# Design review of an antibody Fv against a KTSC domain protein

The target was a KTSC domain protein from Clostridiaceae.

Target sequence: MKMINISTGNIVSIGYDESRKVLRVKLKNSTYEYNRVPKNILRDFLNDLNKTKFYNSIIRHFYSVHKVR

Starting Fv, with heavy and light chains each numbered sequentially: VH: QVQLQESGPGLVKPSETLSLTCTVSGGSGSLVMFSWIRQPPGKGLEWIGYITQDGNTKYNPSLKSRVTISVDTAKNQFSLNLNSVTAADTAVYYCARLSAQYDDSKRETTLSEVWGQGTPVTVSS VL: DIVMTQSPLSLPVTPGEPASMSCRSSQSLVLNNGDDMLDWYLQKPGQSPQLLIYLASYRASGVSDRFSGSGSGTNFTLKISRVEAEDVGVYYCMQDLQFPYTFGPGTKVDIK

Structure prediction before any mutation:
Amino acid sequence: MKMINISTGNIVSIGYDESRKVLRVKLKNSTYEYNRVPKNILRDFLNDLNKTKFYNSIIRHFYSVHKVR
Amino acid sequence: QVQLQESGPGLVKPSETLSLTCTVSGGSGSLVMFSWIRQPPGKGLEWIGYITQDGNTKYNPSLKSRVTISVDTAKNQFSLNLNSVTAADTAVYYCARLSAQYDDSKRETTLSEVWGQGTPVTVSS
Amino acid sequence: DIVMTQSPLSLPVTPGEPASMSCRSSQSLVLNNGDDMLDWYLQKPGQSPQLLIYLASYRASGVSDRFSGSGSGTNFTLKISRVEAEDVGVYYCMQDLQFPYTFGPGTKVDIK
């Protein structure tokens, strides 16, 4: 999975597997994967000027999650 | 414009099942979470649980063995079933729908939450 | 369970003047990524609650910019910059950091 540097707040990088619709979010001390994230949500996330707010309000509210490490 | 309306019996006997339906009119969105909340008479708010757009449910642990939340997408409805009710379950029951709005010109996402008007339920013999 | 407390429980206000109320949580609401999982609601008389503020400081869609939230950790404040008669009701804080989500007891705002 290709990871894109974000370095905003506690978000280090994000990655997206388009075929599986899985969003990976690397934080300073942990990494999570979010399931069934549509591509348009990734686009909105990358375009949103406040990525920490987007993550905490949208990604965390609407998508199921598991910890990777 | 989204509107929510709760429906169901206003009086339920102890030990029976409380069944409520929330009908959603207007609106469609890819970012949707549905919740049930209740408010006992003269008291504050208590979260019952939610169902996410991908079908995951979470319930208040104090109610978990008794509560089920489900969705019927064909009817634009989601439901609450609460088994084995007692007088402690007397409350106004609210449904709520959480969604998000992305504004491309501002490059900003904001949350929006719409509640039903609430339906009073009394548990009495 | 995270216990939420609010003060004052009753807040008389004068239209045109500012108002302020507090919420305290029994545990820190800060996520490792910096935001506080604290929401504010208004329940006007005879109405259902409405979301005002999420993540401690962000206004929900359609909410007047007269409302602002601040604070972090365990202490949070809601401010109304200029009170209007329609602001009367009970204001609740709620945490959505961990299950079960819990509300505070409310601050009842009334016109003096």

All structures and binding outcomes here came from prediction, and none was measured.

## 1. Light D35Y

Light D35Y, in CDR-L1, reduced predicted binding relative to the starting design. The aspartate had rested against target N56 and hydrogen-bonded to it. The tyrosine instead bonded to target N50 and lay against target T52 and K53. These new contacts apparently did not make up for losing a short polar side chain suited to target N56.

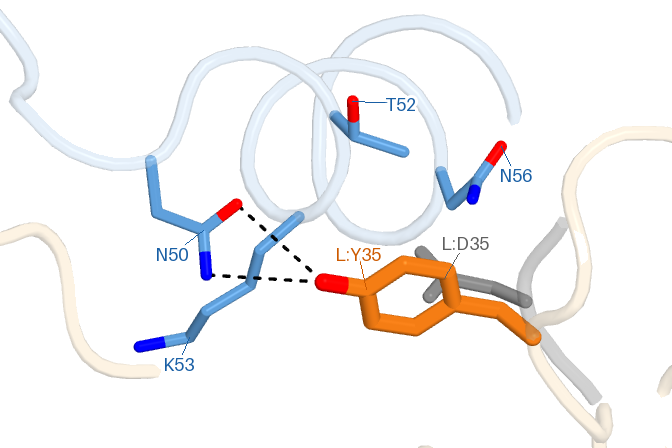
Light D35Y, with the old side chain in gray, the new one in orange, and target N50, T52, K53 and N56 in blue. Throughout, dashed lines are the polar contacts of just the one model drawn; the discussion ignores those that don't recur across predictions.

## 2. Heavy S99E

Heavy S99E, in CDR-H3, was predicted to be tolerated. The serine had only grazed target F62, and the glutamate found no lasting partner, so the added charge probably mattered little to the interface. Heavy L31 lost its contacts with target I41 and I58 at no evident cost. The change was not kept.

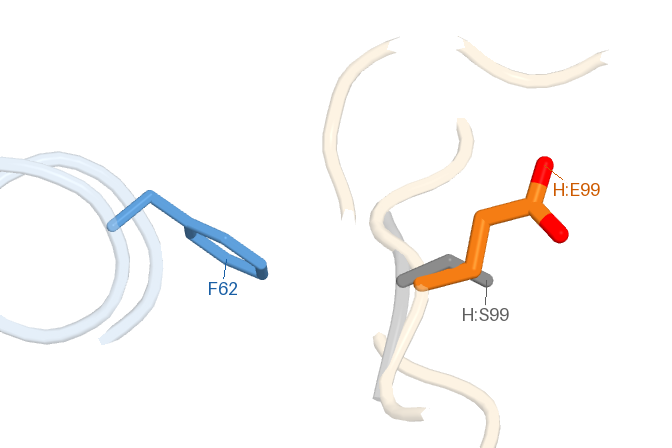
Heavy S99E, shown with target F62.

## 3. Heavy S99D and T109R

With heavy S99D and T109R in CDR-H3, the Fv was predicted to bind more weakly than the starting design. Heavy S99 had made little contact, whereas heavy T109 had packed against target F54 and I58 and hydrogen-bonded to target D48 and, through its backbone, K53. A long, charged arginine may fit poorly there, but the modelled complex was unreliable and neither change was tried alone.

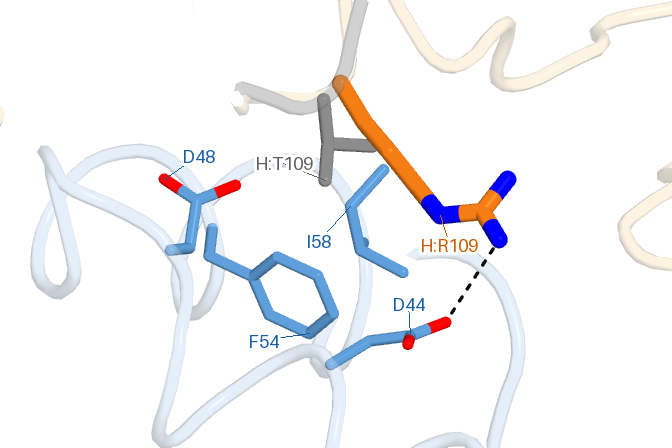
Heavy T109R with target D44, D48, F54 and I58.

## 4. Heavy R107V

Heavy R107V, also in CDR-H3, was predicted to be severely damaging. The arginine had hydrogen-bonded to the backbone of target N47 and lain against target L49, with which it shared a backbone-to-backbone bond. The variant could not be placed on the target with confidence. Valine has neither arginine's reach nor its side-chain donors, which may have cost the loop an anchor.

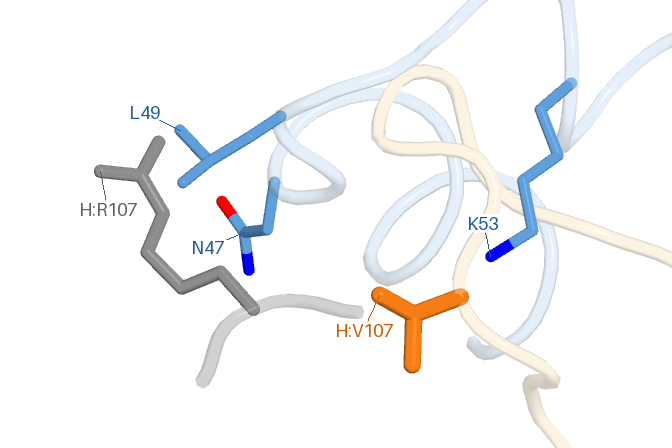
Heavy R107V, overlaid on the earlier design's pose, with target N47, L49 and K53.

## 5. Heavy L31R and light Y58L

Pairing heavy L31R with light Y58L reduced predicted binding. Heavy L31, in CDR-H1, had covered a hydrophobic patch of target I41, I58, F62 and Y63. Light Y58, in CDR-L2, had bonded to target N50 and leaned on target K53. Either a charge on that patch or the loss of the tyrosine could have been responsible, and no dependable binding geometry emerged to distinguish them.

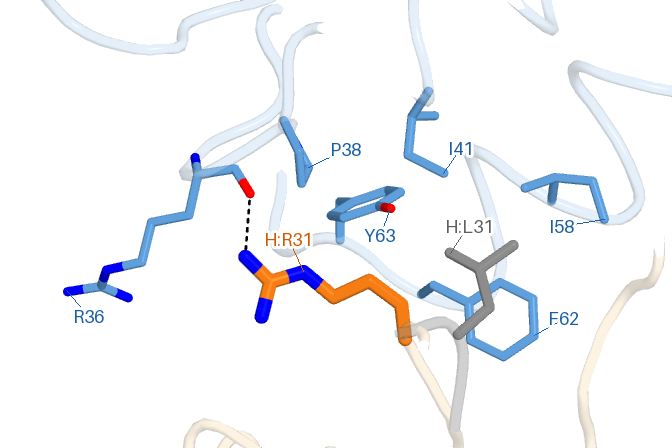
Heavy L31R with target R36, P38, I41, I58, F62 and Y63.

## 6. Heavy D54W and light L31Q

The design with heavy D54W and light L31Q was predicted to bind more weakly. Heavy D54, in CDR-H2, had formed a salt bridge with target R36, which tryptophan cannot do. Light L31, in CDR-L1, had offered a nonpolar surface to target N56 and R60, where glutamine would be more polar. Both were plausible costs, although the variant's position on the target remained uncertain.

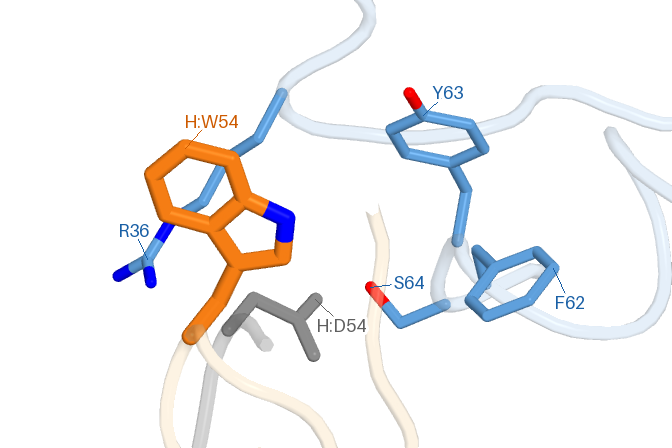
Heavy D54W with target R36, F62, Y63 and S64.

## 7. Light Y58I

On its own, light Y58I was predicted to be damaging. Isoleucine kept the contact with target K53 but lost the hydrogen bond to target N50. Elsewhere, heavy L31 left target I58 and light Y54 left target K53, while heavy T52 reached target F62 and the light L97 backbone bonded to target R60. Despite these shifts, the simplest inference was that nonpolar bulk could not replace tyrosine's ring and hydroxyl.

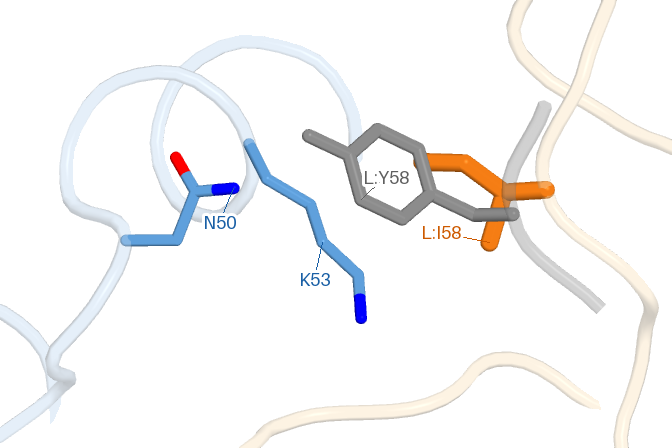
Light Y58I with target N50 and K53.

## 8. Heavy T52M and light L55K

Predicted binding was reduced by heavy T52M together with light L55K. Heavy T52, in CDR-H2, had only skimmed target H61 and F62, while light L55, in CDR-L2, had sat against target K53 and N56. A lysine beside target K53 may have been repelled, but without a trustworthy model of the complex the methionine could not be ruled out.

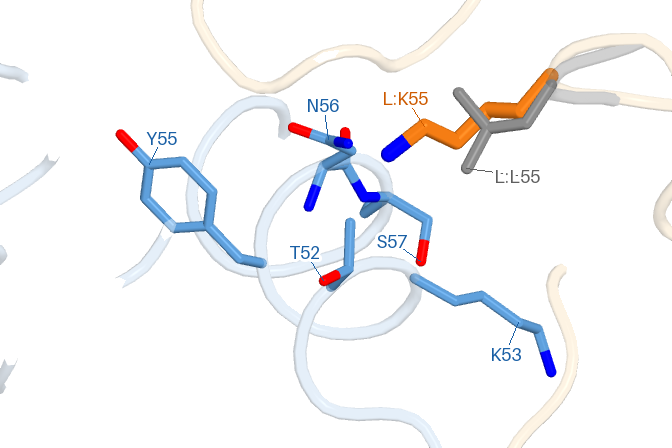
Light L55K, superimposed on the earlier design's pose, with target T52, K53, Y55, N56 and S57.

## 9. Light D35N

Light D35N left predicted binding essentially unchanged. Asparagine preserved both the hydrogen bond and the packing with target N56, although heavy L31 lost touch with target I58. Taken with the tyrosine in design 1, this suggested that size and hydrogen bonding mattered more here than charge. The starting Fv remained the best design so far.

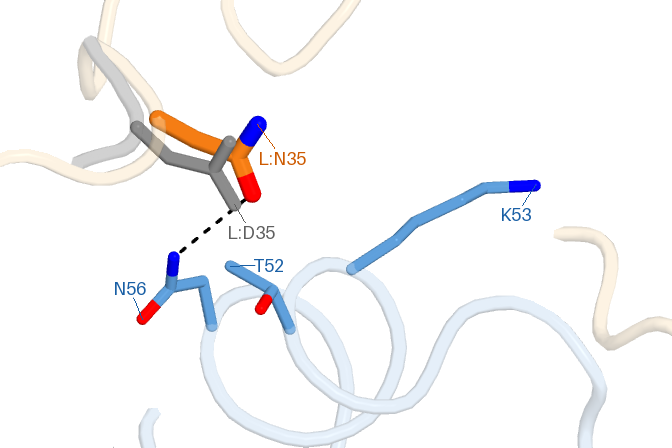
Light D35N with target T52, K53 and N56.

## 10. Heavy T109S, light L31F and light D36N

Heavy T109S, light L31F and light D36N together improved predicted binding, and all three were carried forward. Light L31 had contacted target N56 and R60, whereas the phenylalanine met target L27, Y32, Y55 and R60, a surface well suited to an aromatic ring. Heavy S109 kept the backbone bonds to target D48 and K53 and the packing with target F54 and I58, but lost threonine's additional bond to target D48. Light position 36, in CDR-L1, had no stable contact before or after.

Heavy Y102 also gained hydrogen bonds to target N47 and the target D48 backbone. On the other hand, heavy D104 approached the like-charged target D44, and packing was lost between heavy L31 and target I58 and between light N33 and target N10. The phenylalanine offered a plausible explanation, but no change was isolated.

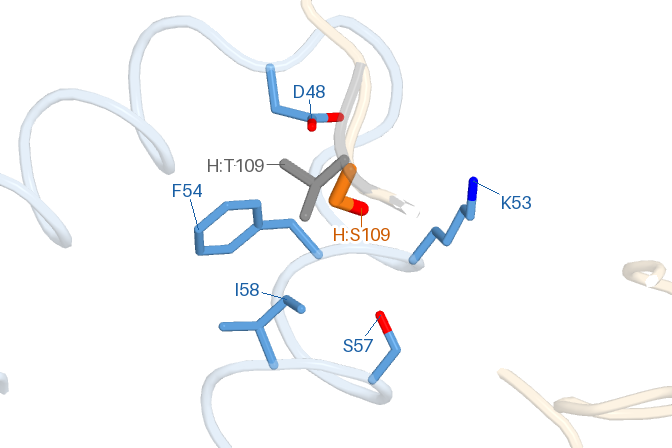
Heavy T109S with target D48, K53, F54, S57 and I58.

## 11. Heavy L98T and R107V

With heavy L98T and R107V in CDR-H3, the Fv was predicted to bind far more weakly than design 10. Heavy L98 had pressed against target H61 and F62, while threonine scarcely reached the latter. Valine kept the packing and backbone bond with target L49 but lost all of arginine's contacts with target N47. Heavy Y102 lost both its hydrogen bonds too. A salt bridge from heavy E108 to target K53 and the separation of heavy D104 from target D44 did not compensate. Design 4 suggested that the valine could account for much of the loss.

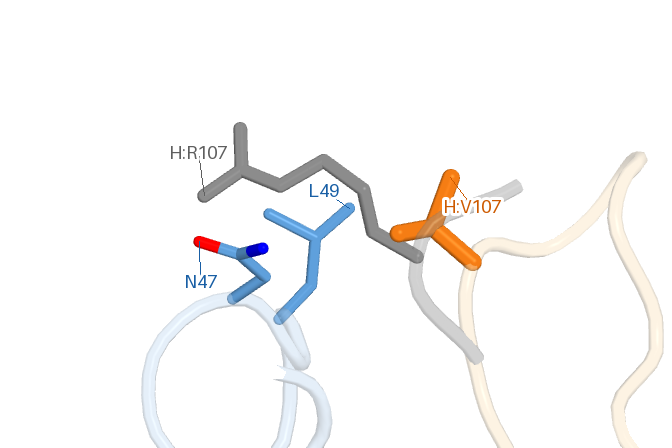
Heavy R107V with target N47 and L49.

## 12. Light G34R

Light G34R, in CDR-L1, was predicted to be damaging relative to design 10. The glycine had just brushed target N10, whereas arginine lay against target G9 and N10, and light M37 gained contact with target R60. The added contacts did not explain the result. One possibility was that the loop needed glycine's backbone freedom.

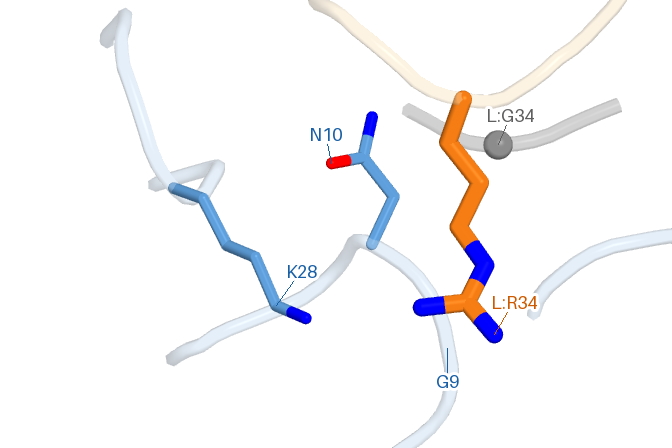
Light G34R with target G9, N10 and K28.

## 13. Heavy M33A, heavy K106T and light Y58D

Combining heavy M33A, heavy K106T and light Y58D reduced predicted binding. In CDR-H1, alanine kept methionine's contact with target F62 but not with target H61. Heavy position 106, in CDR-H3, stayed at the edge of target L49. Light D58 lost the bond to target N50 and hardly met target K53, despite their opposite charges. Heavy Y102 and R107 also lost hydrogen bonds, while light N33 gained one to target N56. The cost could not be assigned to one change, and design 10 was retained.

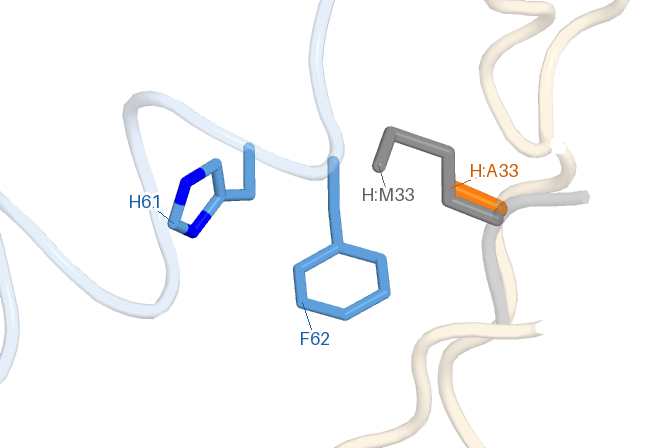
Heavy M33A with target H61 and F62.

## 14. Light N33D

Light N33D, in CDR-L1, was predicted to be advantageous. The asparagine had made only glancing contact with target N10 and N29, whereas the aspartate hydrogen-bonded to target N29. A carboxylate is a strong acceptor for an amide, so the gain probably came from adding a bond without adding bulk. This became the best design so far.

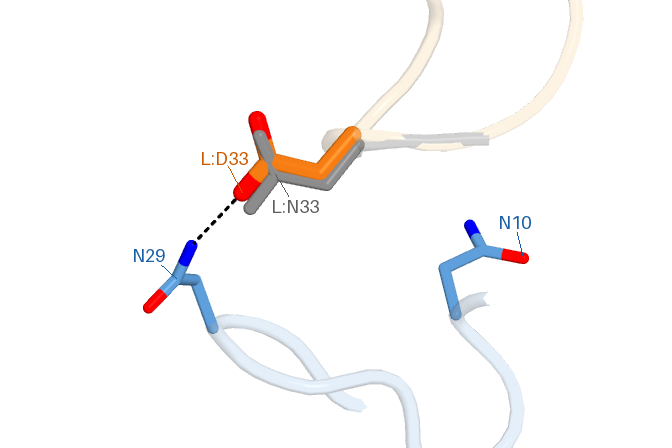
Light N33D with target N10 and N29.

## 15. Heavy Y102R and light Y54D

Heavy Y102R with light Y54D greatly reduced predicted binding compared with design 14. Heavy Y102, in CDR-H3, had stretched across target D44, N47 and D48, bonding to the asparagine. Light Y54, a framework residue, had rested on target S57. The variant had no convincing placement, so its contacts were unknown. Losing one or both rings may have outweighed any attraction between arginine and the target's acidic residues.

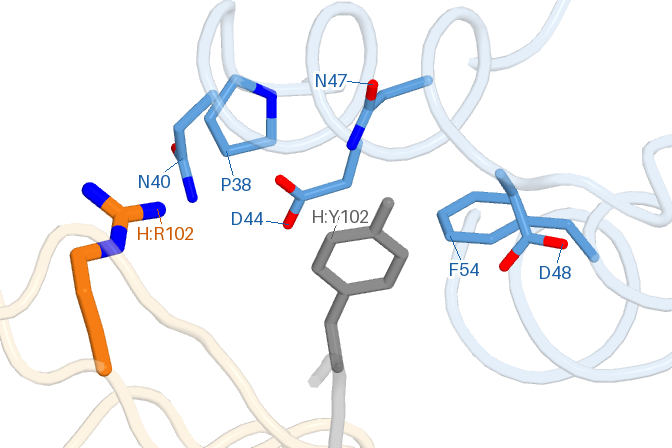
Heavy Y102R, overlaid on the earlier design's pose, with target P38, N40, D44, N47, D48 and F54.

## 16. Light Y54N, L55M and Y58F

A design carrying light Y54N, L55M and Y58F was predicted to bind more weakly than design 14. Methionine preserved leucine's contacts with target K53 and N56, but asparagine only just reached target S57. Phenylalanine lost both target N50 and K53, which hinted that the hydroxyl of light Y58 had held its ring in place, though the changes were not separated. Among other shifts, heavy D104 and the light L97 backbone gained bonds to target N47 and R60, while heavy L31 and light D35 lost packing with target Y63 and N56.

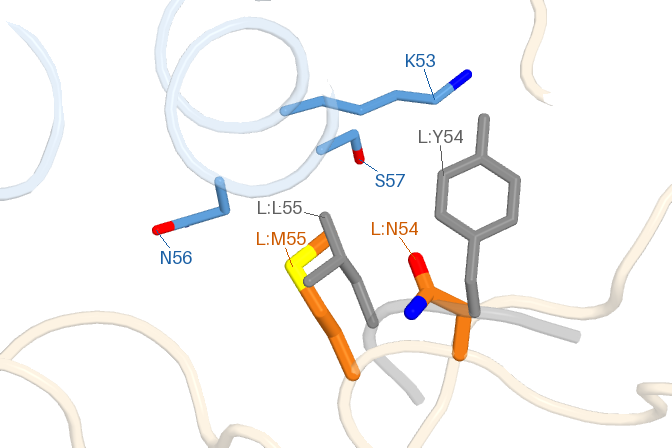
Light L55M and Y54N with target K53, N56 and S57.

## 17. Heavy V32Y and light M37Y

With heavy V32Y and light M37Y, the Fv was predicted to bind more tightly than design 14, and both changes were kept. Light M37, in CDR-L1, had simply rested against target N56. Tyrosine packed against and hydrogen-bonded to both target N56 and R60, with a further bond to the target N56 backbone. Heavy position 32, in CDR-H1, remained marginal to target F62, although heavy M33 and D54 gained packing with target H61 and R36, respectively. The light-chain tyrosine's ring and hydroxyl seemed well matched to this polar helix surface, but its share of the gain was not isolated.

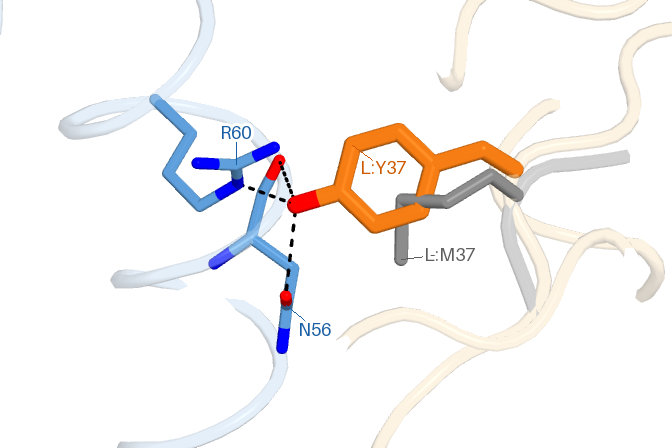
Light M37Y with target N56 and R60.

## 18. Light F31W and Y58N

Light F31W with light Y58N was predicted to be damaging relative to design 17, and neither was kept. Tryptophan met the same target residues as phenylalanine: L27, Y32, Y55 and R60. Asparagine lost the bond to target N50 and most contact with target K53. Heavy D54 gained a salt bridge with target R36, while heavy M33 left target H61. In light of design 7, losing the tyrosine was the likelier cause.

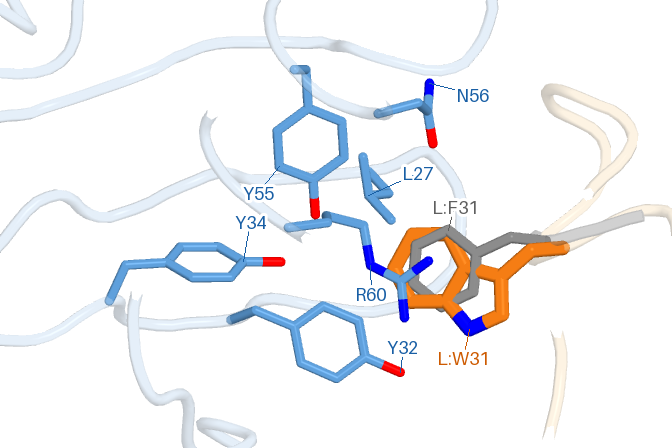
Light F31W with target L27, Y32, Y34, Y55, N56 and R60.

## The final design and what the target wants

Design 17 was the best overall and was predicted to bind far more tightly than the starting Fv. It carried heavy V32Y and T109S, and light L31F, N33D, D36N and M37Y.

Final sequence: VH: QVQLQESGPGLVKPSETLSLTCTVSGGSGSLYMFSWIRQPPGKGLEWIGYITQDGNTKYNPSLKSRVTISVDTAKNQFSLNLNSVTAADTAVYYCARLSAQYDDSKRESTLSEVWGQGTPVTVSS VL: DIVMTQSPLSLPVTPGEPASMSCRSSQSLVFNDGDNYLDWYLQKPGQSPQLLIYLASYRASGVSDRFSGSGSGTNFTLKISRVEAEDVGVYYCMQDLQFPYTFGPGTKVDIK

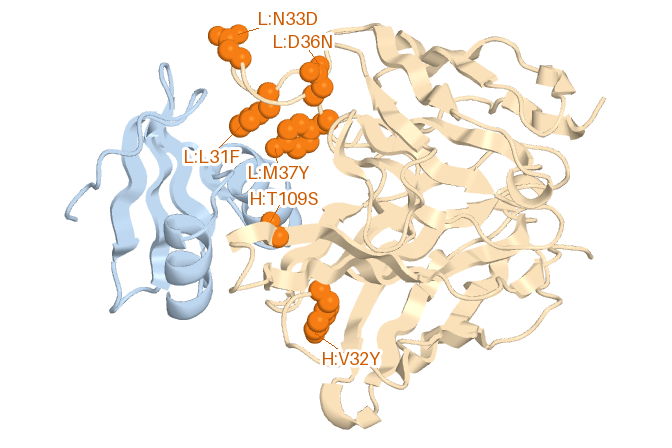
The whole final complex, with the target in pale blue, the binder in pale orange, and side chains that differ from the start as orange spheres.

On the heavy chain, the predictions favored nonpolar side chains at L31, M33, L98, A100 and L111, gathered around target F62. They also favored a CDR-H3 hydrogen-bonded to target N47, D48 and L49, using a long arginine at 107, tyrosine at 102 and a small residue at 109. Of these, heavy R107 had the clearest support from a single change.

On the light chain, they favored phenylalanine at 31 against target L27, Y32 and Y55, and tyrosine at 37 against target N56 and R60, although both arrived with other changes. Tyrosine at light 58 suited target N50 and K53, and every design that replaced it had reduced predicted binding. Light 35 accepted aspartate or asparagine beside target N56. Aspartate was favored at light 33, though its bond to target N29 was not evident in the final model.

The predictions argued against valine at heavy 107, bulky residues at light 34 or 35, and giving up light Y58. More tentatively, since these changes were never tried alone, they argued against positive charges at heavy 31, 102 and 109 and at light 55.